# Redesigning a nanobody against a Streptomyces DUF6303 protein

The target is a DUF6303 family protein from Streptomyces.

Target sequence: MEIKHDGTPYYAALVCSGTFGEPAAWTLHIVDEDGVMSEALFQWPCCSVPVPLLDRYDALAVIGFAPVTGGVEAWSWNECSREGAGSYFIATARVRPLRADELSAATGPTLKRLGM

Starting nanobody, numbered sequentially: QVQLVETGGGLVQTGGSLRLSCKASGRTGGIFYMGWFRQAPGKERDFVAKIWKSDGYETYADSVKGRFTISRDNASNMVYLLMNNLKPEDTAVYYCAAKGLGGVDGFGVDRTYYWGQGTQVTVSS

Backbone model:
């Protein structure tokens, strides 16, 4: 996925898919302007549901993104049925690539929350 | 998985207006955006407009900006295309499209659109 810094819209997709009685696993993806979802770029195996907001922001910064709008209300939650008697959840929010100055501040062992 | 049904096509004079509607049903929770494409005889299917489910962000083809308006009803999985100031070159079959995860039981990235059957729009001189 080629990342554009020209105002092109990006969305984060946070996906939980699990079978009842199994630990939940959450994956974080980037969706480009054409609706193409990346592979999982971050994950929380065996995480309590849902992933806390600040942990989402930390993961976004690790993969080079920041939220456009802060807060839980920026995340649009949907439940989808699964074949085989389950459901999964998808939460989406508008994100943007980190700016060059933000990438410099975010390098090294510590990444900082941005835009919130 | 996702079924799309368009309505609202027809014959209209140059300068006229039409409103197309599209209803999505089935496994709609994984949809990222819905939109409209059109195909004139002998031409490829061209993008017209799309609207994102997450925040309602709209994108338009340059040829329709200022004349066409896409909108959605959050509760009903409906998407609309209001077409104003229609021109003969807008004559085409208009297709509703949806893009998203779809039925993710297979865990694959789905790069294909779900498509409606299309509705004919004819703009007379």

All structures and binding effects here are computed rather than measured, so they may be mistaken.

## Design 1

Q: Binder S54 packs against target Y11 and hydrogen-bonds to T92; binder Y113 has no steady contact. Does the S54E/Y113L variant show enhanced affinity over the starting nanobody, our initial reference?

A: No, predicted affinity is greatly diminished. No reliable pose emerges. Glutamate may be too large for serine's site, though Y113L could contribute.

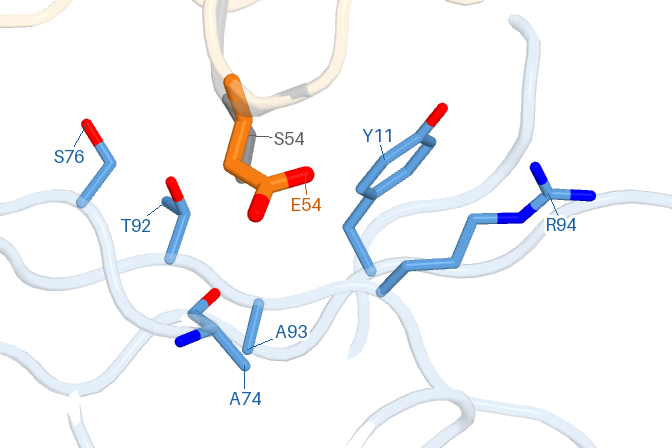
S54E near target Y11 and T92, with the old side chain gray, the new orange and target residues blue. Each close-up shows one of several predicted models, with close polar atoms joined by dashes; the text goes by what most predictions agree on, which may be fewer bonds.

## Design 2

Q: Binder Y57 rests against target P9 and R94, while binder D105 forms a salt bridge with target R82. Do Y57R and D105G make a weaker binder?

A: Yes, much weaker in the prediction. R57 gains a hydrogen bond to target Y11 but sits near R94, where positive charges probably repel. G105 trades the salt bridge for a backbone hydrogen bond.

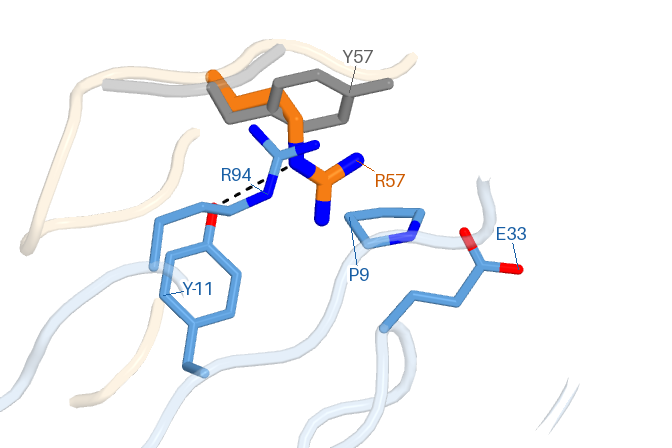
Y57R beside target P9, Y11 and R94.

## Design 3

Q: Binder S54 hydrogen-bonds to target T92; binder G100 has no steady partner. Is binding preserved, improved or reduced following S54A and G100V?

A: Predicted binding is sharply reduced, with no dependable pose. Alanine lacks serine's hydrogen-bonding hydroxyl, and valine may restrict the CDR3 loop.

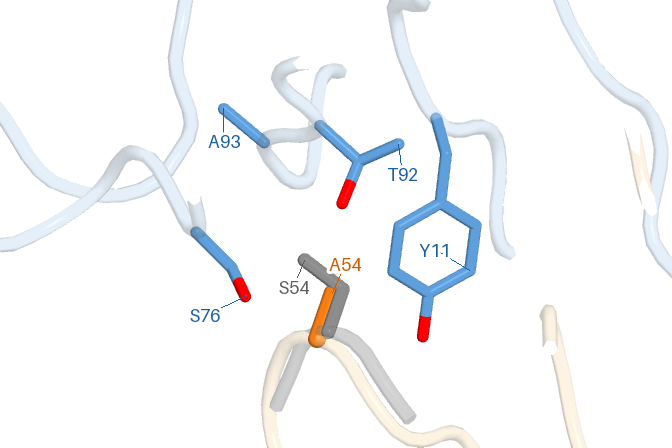
S54A near target Y11 and T92.

## Design 4

Q: Binder W52 lies against target Y11 and V31 through E33. Binder G29 grazes the target around N78, and binder G103 lacks steady contacts. Does G29D/W52F/G103L enhance affinity?

A: No, modelled affinity is comparable, so the reference stays. The pose shifts: F52 meets target P9, Y11 and E33, and binder D29 hydrogen-bonds to target S81's backbone. New salt bridges from binder K50 to target E33 and D34 may offset hydrogen bonds lost elsewhere.

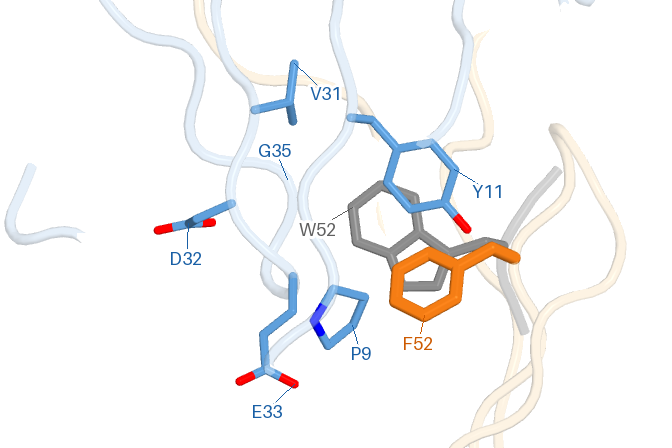
W52F among target P9, Y11, V31 and E33.

## Design 5

Q: Binder Y33 touches target D34 and G35, hydrogen-bonding to D34's backbone; binder F107 contacts target S17. Do Y33W and F107V weaken binding?

A: No, predicted binding is stronger, and this becomes the reference. W33 keeps the hydrogen bond and packing at target D34, while binder V107 has no steady contact. The larger ring may fit better, but neither substitution is tested alone.

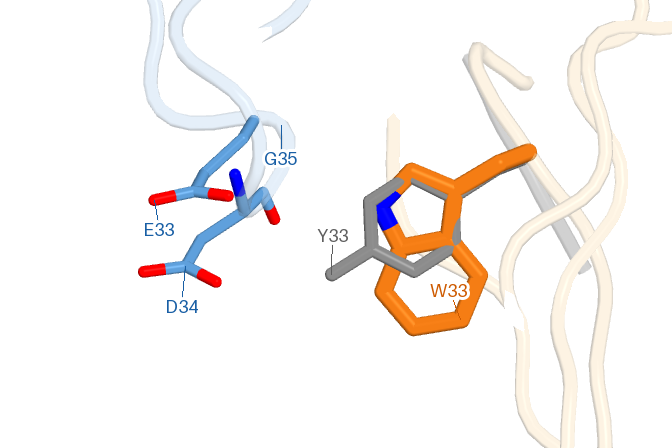
Y33W beside target E33, D34 and G35.

## Design 6

Q: Binder R27 contacts target E83, and binder Y57 meets target P9 and R94. How does binding fare following R27K and Y57N?

A: It is greatly reduced in the model. K27 moves to target S81, N57 makes only glancing contacts, and binder S54 loses its hold on target Y11 and T92. The tyrosine ring may help seat the CDR2 loop.

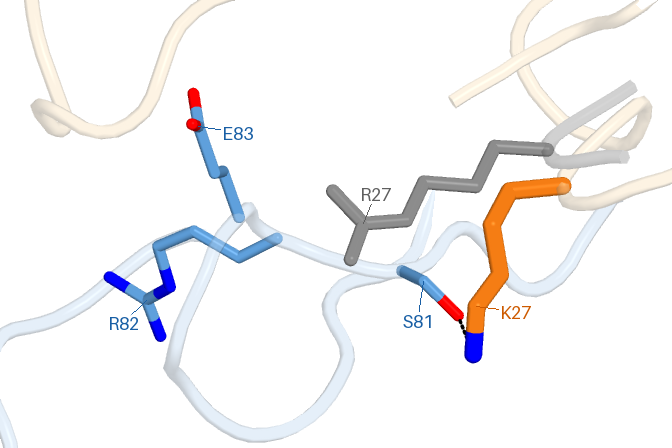
R27K near target S81, R82 and E83.

## Design 7

Q: Binder D55 hydrogen-bonds to target Y11 and, like binder Y57, touches target R94. Binder V104 brushes target E83. Does D55N/Y57R/V104L show enhanced affinity over the reference?

A: No, computed affinity is severely diminished, and no convincing pose appears. Removing a negative charge and adding a positive one beside target R94 is probably unfavorable.

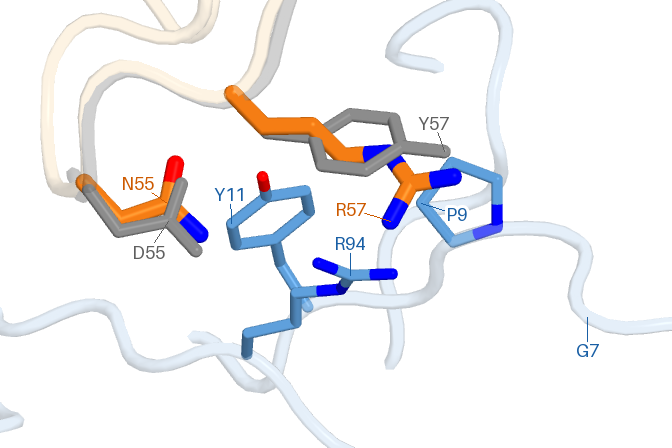
Y57R and D55N, laid onto the reference pose, near target P9, Y11 and R94.

## Design 8

Q: Binder F32 nestles among target V31, G35, M37, I90 and T92; binder W52 covers target Y11, V31 and E33. Do F32Y and W52F make a weaker binder?

A: Yes, it is predicted to be weaker. In a shifted pose, Y32 hydrogen-bonds to the backbone of target V31 and D32, F52 reaches target P9, and binder W33 loses target D34. The added hydroxyl may suit the greasy patch at target M37 and I90 poorly.

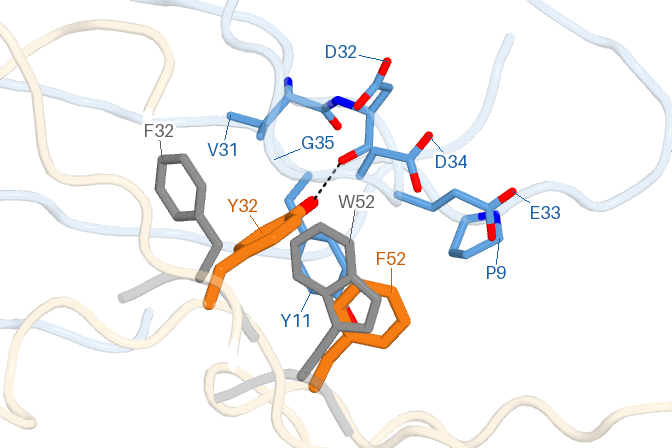
F32Y and W52F around target Y11, V31, D32 and E33.

## Design 9

Q: Binder G29 skims the target near N78, binder W33 hydrogen-bonds to target D34, and binder D105 now only grazes target R82. Is binding preserved, improved or reduced following G29D, W33Y and D105S?

A: Modelled binding is heavily reduced. D29 hydrogen-bonds to target S81's backbone, but Y33 scarcely reaches target D34, S105 has no steady partner, and binder K53 loses target N78. Tyrosine made the D34 bond in the starting nanobody, so the combination may be responsible.

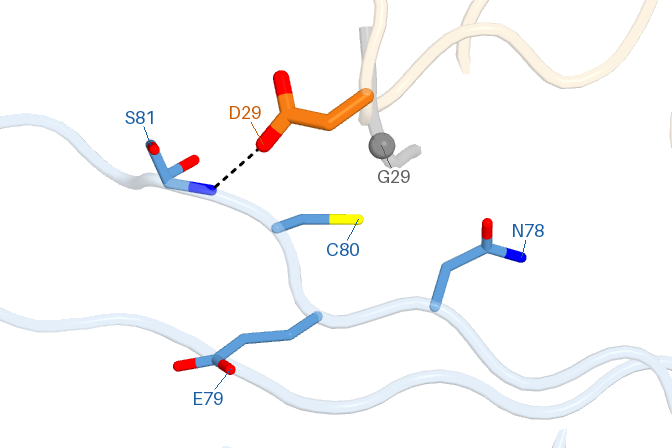
G29D beside target N78 through S81.

## Design 10

Q: Binder W52 and S54 both touch target Y11, while binder K99 leans on target G35. Does W52V/S54Y/K99L enhance affinity?

A: No, expected affinity is far lower. L99 retains target G35 and Y54 makes broad contacts, but the hydrogen bonds to target T92 vanish, and V52 touches only target Y11. The added bulk apparently cannot replace what is lost.

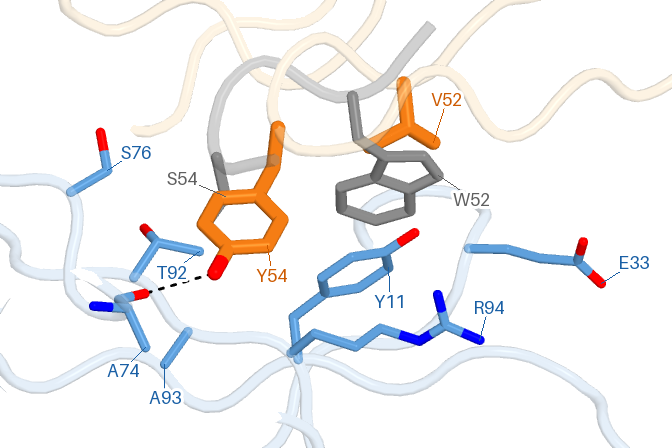
S54Y and W52V near target Y11, A74 and T92.

## Design 11

Q: Binder K50 hydrogen-bonds to target E33's backbone, binder S54 bonds to target T92, and binder Y113 brushes target D34. Do K50R, S54A and Y113P weaken binding?

A: Yes, predicted binding is far weaker. R50 adds a salt bridge to target D34, but the pose shifts, A54 lacks serine's hydrogen bonds and P113 has no steady contact. The missing hydroxyl may matter, as may proline's rigid backbone.

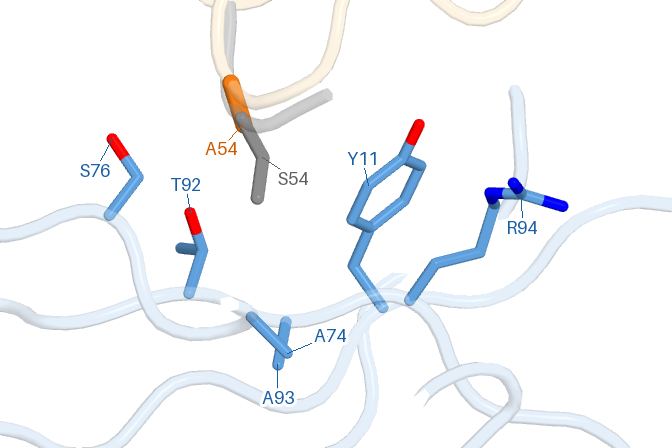
S54A among target Y11, S76 and T92.

## Design 12

Q: Binder L101 sits against target M37, Y88 and I90. Binder G103 has no steady partner, and binder G106 grazes target Y88. What happens to binding following L101V, G103L and G106H?

A: It improves in the prediction, making this the reference. V101 keeps only target M37, neither L103 nor H106 makes steady contact, and binder W52 gains target G35. These contacts do not readily explain the gain.

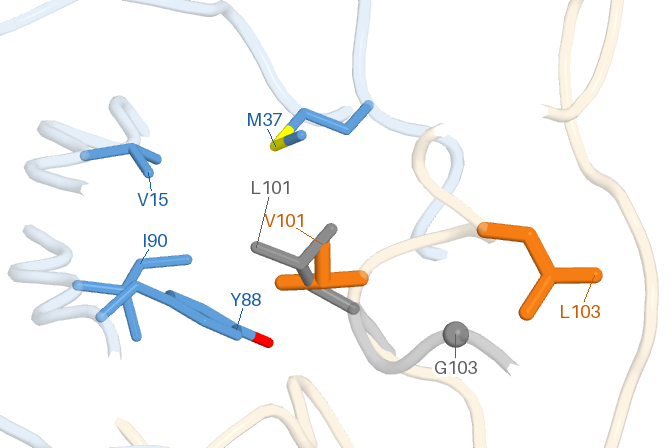
L101V and G103L near target M37, Y88 and I90.

## Design 13

Q: Binder W52 spans target Y11, V31, E33 and G35; binder V109 touches target V36. Does W52F/V109L show enhanced affinity over the reference?

A: No, modelled affinity is greatly diminished. F52 shifts toward target P9, L109 disengages, and binder F32 loses target M37, I90 and T92. Tryptophan probably helps set the nanobody's orientation.

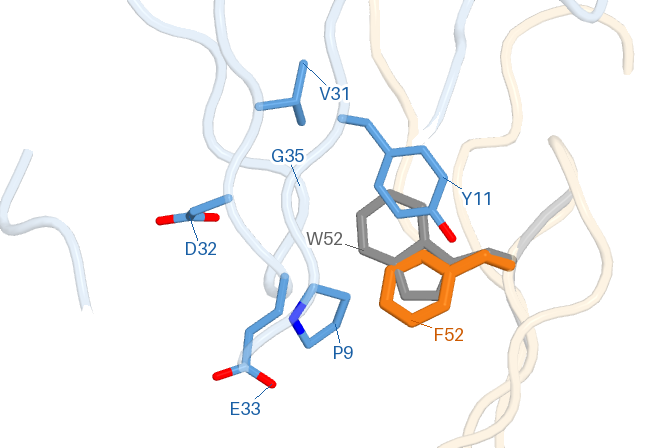
W52F beside target P9, Y11, E33 and G35.

## Design 14

Q: Binder D55 contacts target Y11 and R94, and binder R111 rests on target V36. Do D55Y and R111N make a weaker binder?

A: Yes, a much weaker one is predicted, without a trustworthy pose. A bulky, neutral tyrosine may fit poorly where aspartate complemented target R94, though R111N could also hurt.

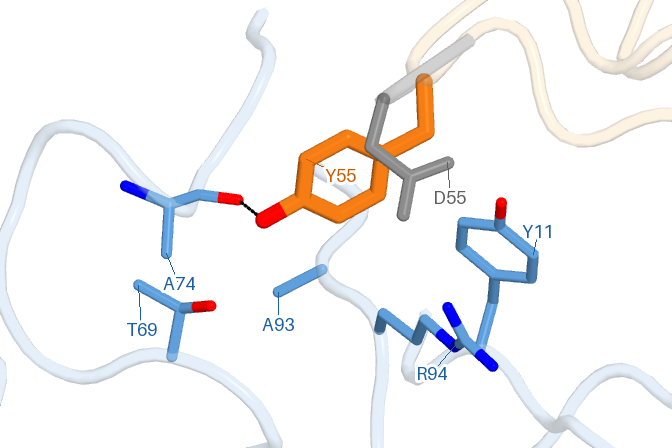
D55Y near target Y11 and R94.

## Design 15

Q: Binder W52 and S54 share target Y11, with S54 also bonding to target T92; binder G102 lacks steady contacts. Is binding preserved, improved or reduced following W52F, S54A and G102I?

A: Computed binding is sharply reduced. F52 again slides toward target P9, A54 touches target T92 without hydrogen bonds, and I102 merely brushes target M37. Binder F32 leaves target M37 and I90, suggesting that changes in CDR2 unsettle neighboring contacts.

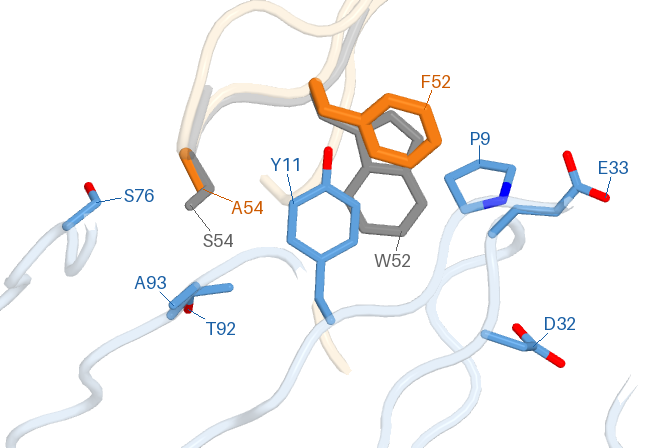
W52F and S54A around target P9, Y11 and T92.

## What this target wants

Design 12 is the best overall, carrying Y33W, L101V, G103L, G106H and F107V. It has a confidently modelled interface and is predicted to bind better than the start.

Final sequence: QVQLVETGGGLVQTGGSLRLSCKASGRTGGIFWMGWFRQAPGKERDFVAKIWKSDGYETYADSVKGRFTISRDNASNMVYLLMNNLKPEDTAVYYCAAKGVGLVDHVGVDRTYYWGQGTQVTVSS

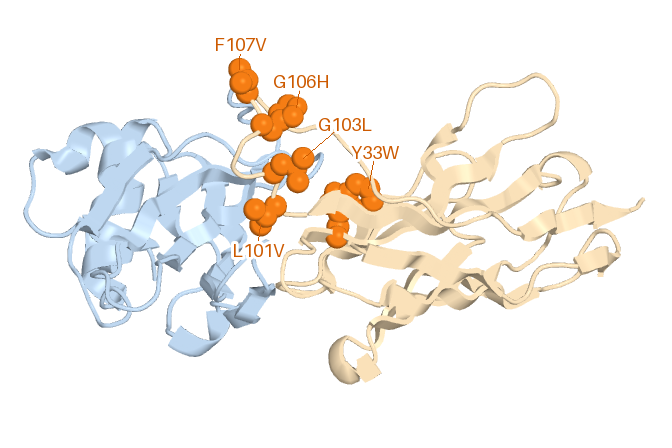
The final complex, with the target pale blue, the binder pale orange and changed side chains as orange spheres.

Substitutions always came in groups, so single-position lessons are inferences. The predictions favor an intact CDR2 around target Y11. That means a large aromatic at binder W52, a small hydroxyl at S54 for target T92, and an acid at D55 and a ring at Y57 beside target R94. Binder K50 and K53 add hydrogen bonds to target E33 and N78.

In CDR1, they favor nonpolar F32 against target V31, M37 and I90, and W33 bonding to target D34's backbone. CDR3 accepts more change, with binder K99, V101, V109 and R111 covering target G35 through M37.

The predictions argue against placing positive charge at binder position 57, replacing binder S54 or D55, and shrinking W52, which at best broke even.